Scientist: The target is the pilus assembly protein PilZ from Spirochaetia: MSGGSFFNESLHFRDPAQQKRKKARAQIQAEAEFSLKGSPSYQSCQLVDIGIGGLSFTSRSTLYQGDRVHIRFRLMERSVEFDGEVSRVSGKYVGLAFLDPSEDHLELIQKYIHSNFFDKDKKKP

The starting minibinder is: HLSPDERRQLEIEQAYPMLLEIIYAYEQAGDDAKVSGGRMRRRLRNLQEELRAAAKAVSDRIAELEAQ

Folding the sequences together gives this model.
């Protein structure tokens, strides 16, 4: 039994500098709208999960890594928007990393993850 | 020099990152348990219970502070 080594890795996750590399995520089923940088046109998409570093969604349009995106949606009955860069694409699934997100919007994500973790009857934002 | 209200808000702001760290650790231990067997799985489930209790304590503290 080598539980001690494993627990040491868990304690490593508590280091604030290391925390940036590993982030909590929450499932979310919400509609969002995104536009490519420089385009006034928004497209509908479906959110899949969200964390303080980014989110993922399904897209009807083809996106590529490095694409810059502005995305907007409602979270916990408030309108939020983020600039992001596509970090991964797998079929219709797109991962977006936030670029310079506002502190107020990050705080709302934190509250959402908190609420989602304790709420057995998952509620939409 | 912070007022009592400013100190309270700072404590809330610092509590949320701690809570998210605990939630991440809880979810990671759960994922690890799914691919572990025997004694390791039991240890990971015990860790999850401890992390859930810690998350609850932080959550209760936030609620207490917000009620002031």
């Amino acid at each position: 039994m080598s539980g001690g080594s494993f627990f040491n890795e868990s304690l490593h996750f508590r280091d604030p500098a290391q925390q940036k590399r590993k982030k909590a995520r929450a499932q979310i089923q919400a509609e969002a709208e995104f536009s490519l940088k420089g385009s006034p046109s928004y497209q509908s998409c479906q959110l899949v999960d969200i964390g303080i570093g980014g989110l993922s969604f399904t897209s009807r349009s083809t996106l590529y890594q490095g694409d810059r995106v502005h995305i907007r949606f409602r979270l916990m009955e408030r309108s939020v928007e983020f600039d992001g860069e596509v970090s991964r694409v797998s079929g219709k699934y797109v991962g977006l990393a936030f670029l310079d997100p506002s502190e107020d919007h990050l705080e709302l994500i934190q509250k959402y993850i908190h609420s989602n973790f304790f709420d057995k009857d998952k509620k939409k934002p | 020099h912070l007022s009592p209200d400013e100190r309270r808000q700072l404590e809330i702001e610092q509590a949320y990152p701690m809570l998210l760290e605990i939630i991440y650790a809880y979810e990671q231990a759960g994922d690890d348990a799914k691919v572990s067997g025997g004694r390791m799985r039991r240890r990971l489930r015990n860790l999850q219970e401890e992390l859930r209790a810690a998350a609850k304590a932080v959550s209760d503290r936030i609620a207490e502070l917000e009620a002031q």

All structures and binding effects here are predicted by computation, not measured in a laboratory.

The first design combines R43P and A55M in the binder's second helix. R43 has no steady target contact, and A55 only grazes target F117 and F118. Does it gain or lose predicted affinity?

Colleague: It loses a great deal of predicted affinity, and no reliable pose emerges. Proline may disrupt the helix, or methionine may crowd the phenylalanines, but their effects can't be separated. The start remains the current lead.

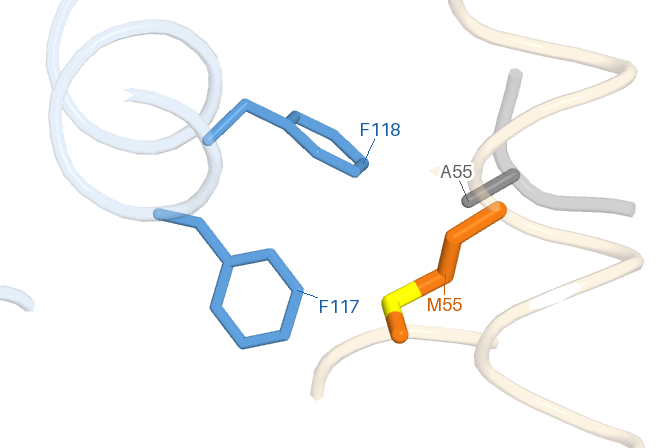
A55M beside target F117 and F118, with the old side chain gray, the new one orange and target residues blue. These views use one predicted model apiece and draw its polar contacts as dashes; the text counts only contacts that most of the models share.

Scientist: Binder Y26, in the first helix, rests against target F117. With Y26E, would you expect a stronger or weaker binder?

Colleague: Much weaker, by prediction, with no dependable placement on the target. A charged carboxylate is probably a poor substitute for a ring against phenylalanine.

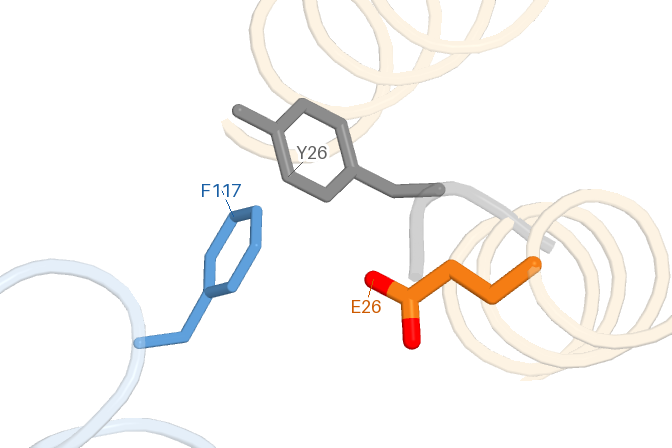
Y26E laid onto the earlier pose, beside target F117.

Scientist: On the same helix, L20 sits against target Q110 and I113. Describe the predicted binding consequence of L20V.

Colleague: Decline. The pose becomes uncertain. Valine is still hydrophobic, but it is shorter and may not reach the surface that leucine covers.

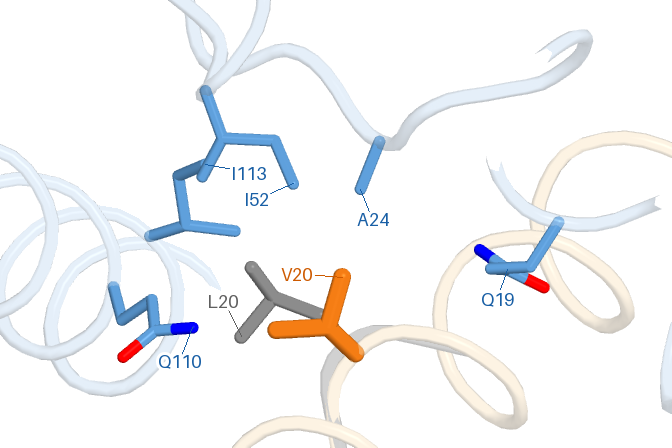
L20V laid onto the earlier pose, with target A24, I52, Q110 and I113.

Scientist: Binder M18, in the first helix, and E49, in the second, make no lasting contact with the target. Is M18I with E49R an upgrade?

Colleague: Yes, a predicted upgrade, and this becomes the current lead. The pose shifts, yet neither new residue steadily touches the target, so their contacts don't explain the gain. Neither mutation can be credited alone.

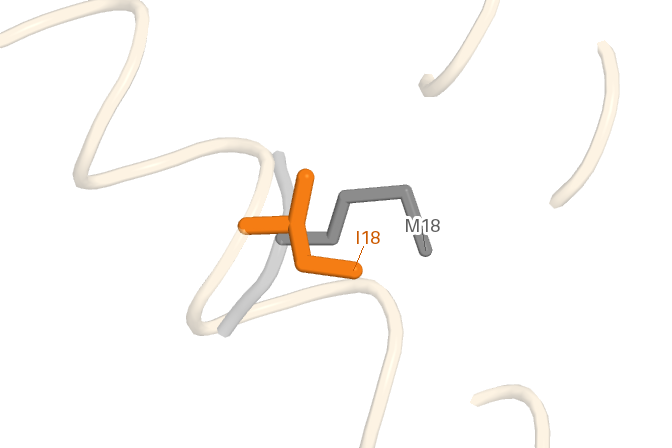
M18I, with no target residue close enough to be drawn.

Scientist: In this lead, first-helix Y16 lies against target Q110, K111 and H114 and hydrogen-bonds to that histidine. Tell me whether Y16K gains or loses affinity.

Colleague: It loses affinity in the prediction. Lysine keeps only the Q110 contact, and the pose shifts. Binder I23 picks up target H114 and binder A55 meets target F118, but binder S59 loses its packing and hydrogen bond with H114. A flexible lysine probably can't replace the broad ring and its hydroxyl.

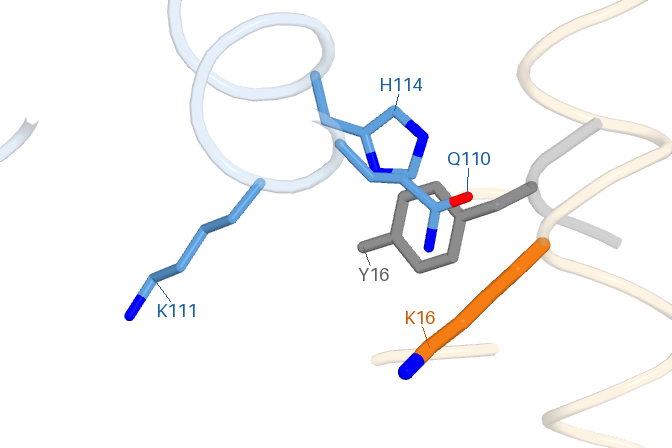
Y16K with target Q110, K111 and H114.

Scientist: L19, also in the binder's first helix, leans on target H114. Would you call L19D a stronger or weaker binder?

Colleague: Far weaker, as modelled, and without a convincing pose. Aspartate likely removes nonpolar cover from the histidine and brings a charge that is costly to bury.

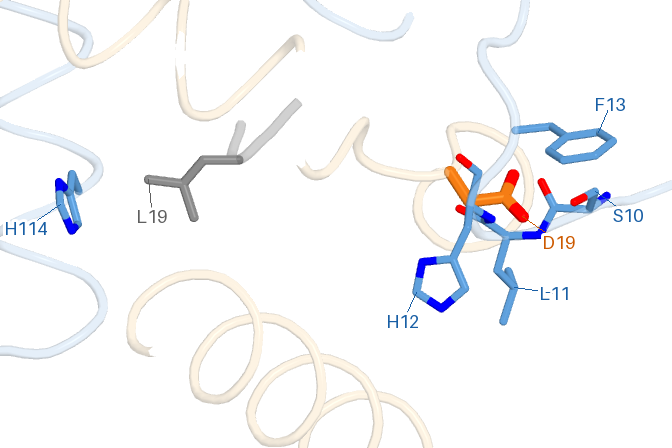
L19D laid onto the earlier pose, with target H114 and S10 through F13.

Scientist: First-helix I23 touches target I113 and F117, and binder Y26 shares that phenylalanine. What is predicted for binding with I23L plus Y26M?

Colleague: Decline, and a steep one. The binder can't be placed with confidence. Both replacements are hydrophobic, which suggests that shape matters on this patch too, though either mutation could be responsible.

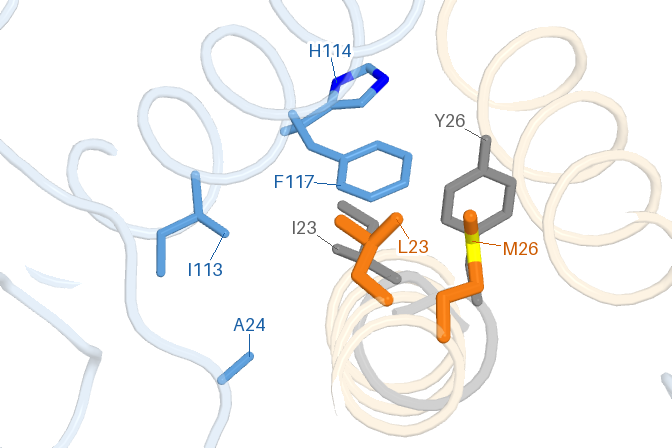
I23L and Y26M with target A24, I113, H114 and F117.

Scientist: Next to binder I23 and its I113 and F117 contacts, binder Y24 meets the target's loop at K23 and A24. Is I23W with Y24Q an upgrade?

Colleague: No, a large predicted downgrade, with no trustworthy pose. Tryptophan may be too bulky for the isoleucine's place, but this design doesn't isolate it from the glutamine.

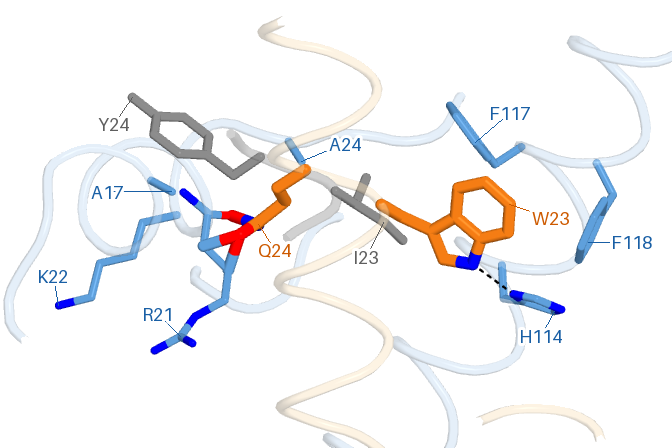
I23W and Y24Q with target R21, K22, A24, H114, F117 and F118.

Scientist: Back on the second helix, A55 just brushes target F117 and F118. Does A55I gain or lose affinity?

Colleague: It loses predicted affinity. Isoleucine does settle against both rings, but the pose moves and binder I23 loses target I113. The added bulk may buy local contact at the expense of the fit elsewhere.

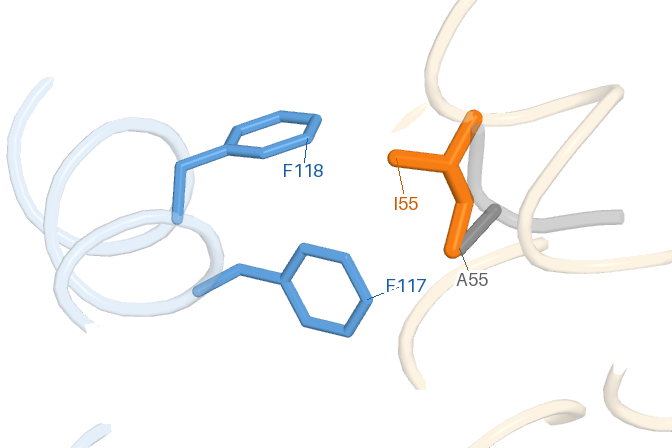
A55I with target F117 and F118.

Scientist: Binder Y24 lies against target K23 and A24. If Y24A were made, would the binder be stronger or weaker?

Colleague: Stronger, by prediction, so Y24A joins M18I and E49R in the current lead. Alanine keeps the same loop partners in a shifted pose. Binder E27 now hydrogen-bonds to the backbone of target R25, binder Q28 rests on target K22, and binder D31 forms a salt bridge with that lysine, although binder I23 loses target I113. Removing the ring plausibly lets the helix lie closer to the loop.

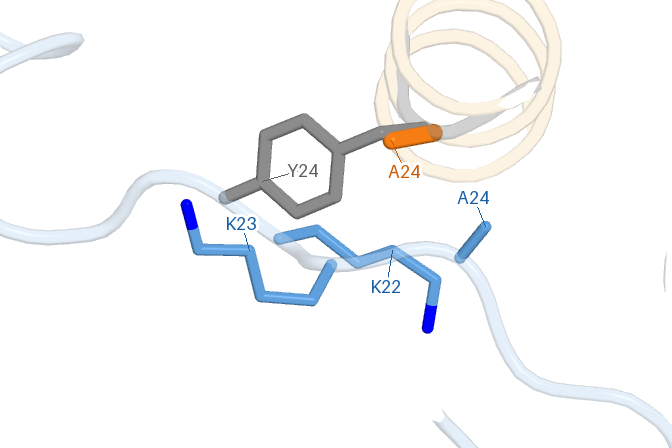
Y24A with the old binder laid onto the new pose, beside target K22, K23 and A24.

Scientist: Binder L20 now nestles among target A24, I52, Q110 and I113. Give me a verdict on the expected effect of L20A on binding.

Colleague: Decline, by a wide margin. Alanine only skims target A24. The pose changes, and binder Y16 loses its contact with target Q110 and its hydrogen bond to target H114. Together with L20V, this suggests that leucine's reach fills the site and steadies its neighbours.

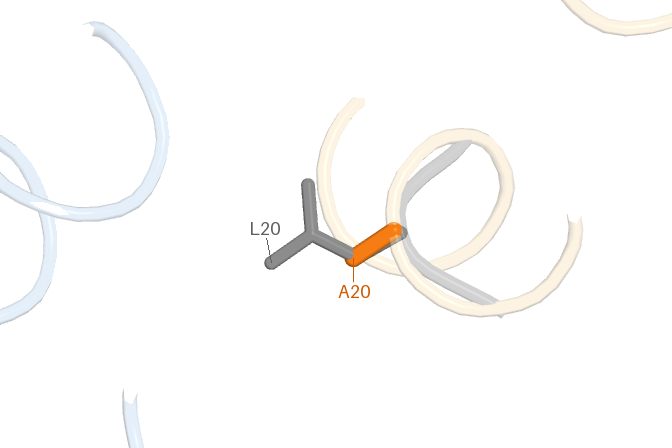
L20A with the old binder laid onto the new pose and no target residue close enough to be drawn.

Scientist: Binder Y26 still sits on target F117. Is Y26V an upgrade?

Colleague: No, a severe downgrade in the prediction, and the pose is no longer well defined. Since both charged glutamate and small, nonpolar valine fare badly here, F117 appears to favor a broad aromatic partner.

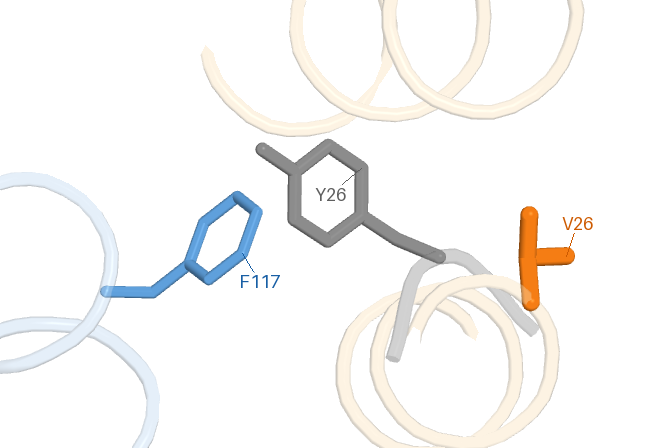
Y26V laid onto the earlier pose, beside target F117.

Scientist: E13, in the binder's first helix, lies close to target E107, which is also negative. Tell me whether E13K gains or loses affinity.

Colleague: It gains predicted affinity, and the mutation is carried into the current lead. K13 forms salt bridges with target E103 and E107. Reversing the charge likely turns repulsion into attraction along this acidic stretch of the target's helix.

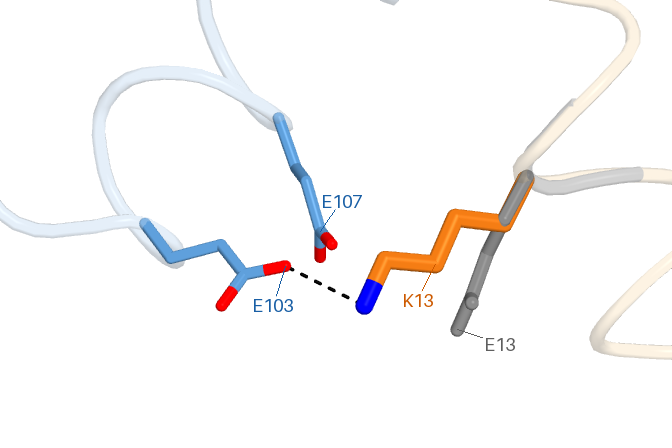
E13K with the old binder laid onto the new pose, beside target E103 and E107.

Scientist: Binder A24 touches target K23 and A24, while R52, in the binder's second helix, scarcely reaches target D121. Would A24L with R52P bind more strongly or more weakly?

Colleague: Much more weakly, as computed, with no credible pose. Leucine may restore unwanted bulk at the loop, and proline may break the second helix. Either or both could account for the loss.

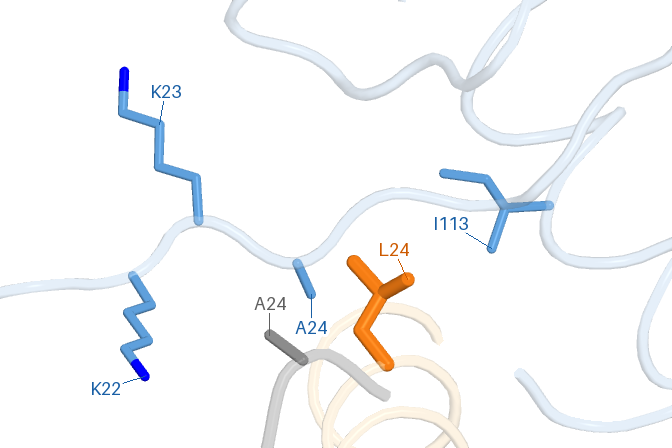
A24L with target K22, K23, A24 and I113.

Scientist: Binder Y16 covers target Q110, K111 and H114, with its hydrogen bond to H114. What is the modelled binding consequence of Y16F?

Colleague: Decline, and a large one. Phenylalanine touches only H114, without the hydrogen bond. The pose shifts, and binder D31 loses its salt bridge to target K22. Only the hydroxyl is removed, so it probably helps hold the binder in register, which also fits the Y16K result.

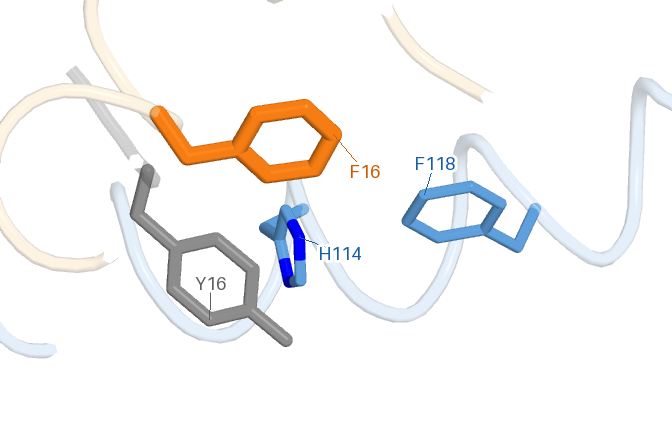
Y16F with the old binder laid onto the new pose, beside target H114 and F118.

Scientist: Q28, in the binder's first helix, lies along target K22. Is Q28E an upgrade?

Colleague: No, a major predicted downgrade, leaving no reliable pose. An acid beside lysine looks attractive, so the contacts don't explain this. One possibility is that it concentrates too much negative charge near binder E27 and D31.

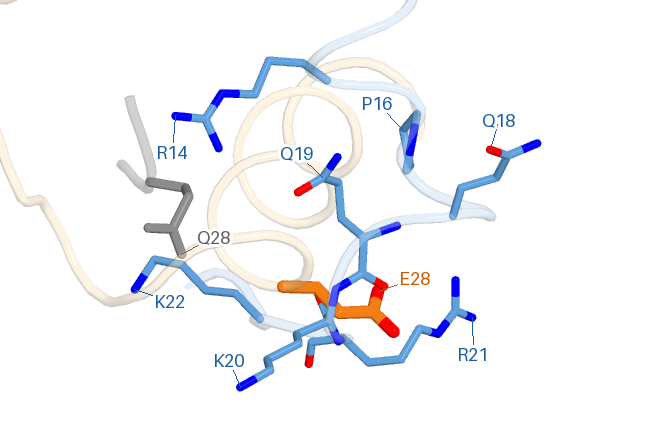
Q28E laid onto the earlier pose, with target R14, K20, R21 and K22 among the residues drawn.

Scientist: Which design comes out best overall?

Colleague: The one carrying E13K, M18I, Y24A and E49R. It is predicted to bind far better than the start, with a confidently modelled interface: HLSPDERRQLEIKQAYPILLEIIAAYEQAGDDAKVSGGRMRRRLRNLQRELRAAAKAVSDRIAELEAQ

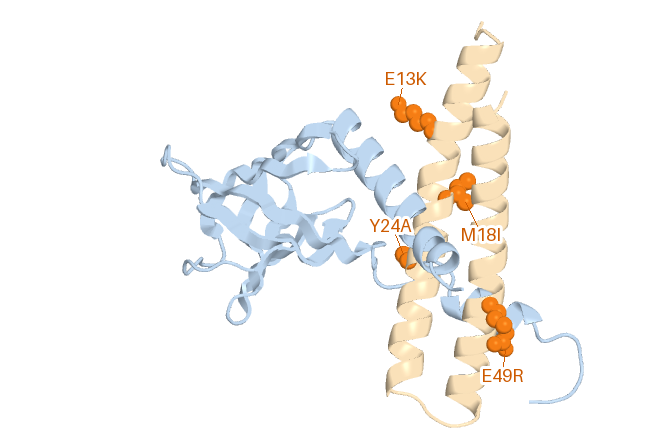
The whole final complex, with the target pale blue, the binder pale orange and side chains that differ from the start as orange spheres.

Scientist: So what does this target want from a binder?

Colleague: The predictions favor a closely fitted nonpolar face on the binder's first helix. Leucine at 19 covers target H114, leucine at 20 reaches target A24, Q110 and I113, and tyrosine at 26 meets target F117. Isoleucine at 23 touches target A24, I113 and F117, though its role is never isolated. Position 16 favors tyrosine, apparently for both its ring and its hydrogen bond to target H114. From the second helix, K56 and S59 contact target F118, and S59 also hydrogen-bonds to H114.

Around that core, they favor a positive residue at binder position 13, facing target E103 and E107, and a small one at 24, which seems to let binder E27, Q28 and D31 engage the target's loop at K22 and R25.

They disfavor acids at binder positions 19, 26 and 28, shorter side chains at 20 and 26, loss of the hydroxyl at 16, and extra bulk at 55. Prolines in the second helix and replacements at 23 also look risky, though that evidence comes only from paired mutations.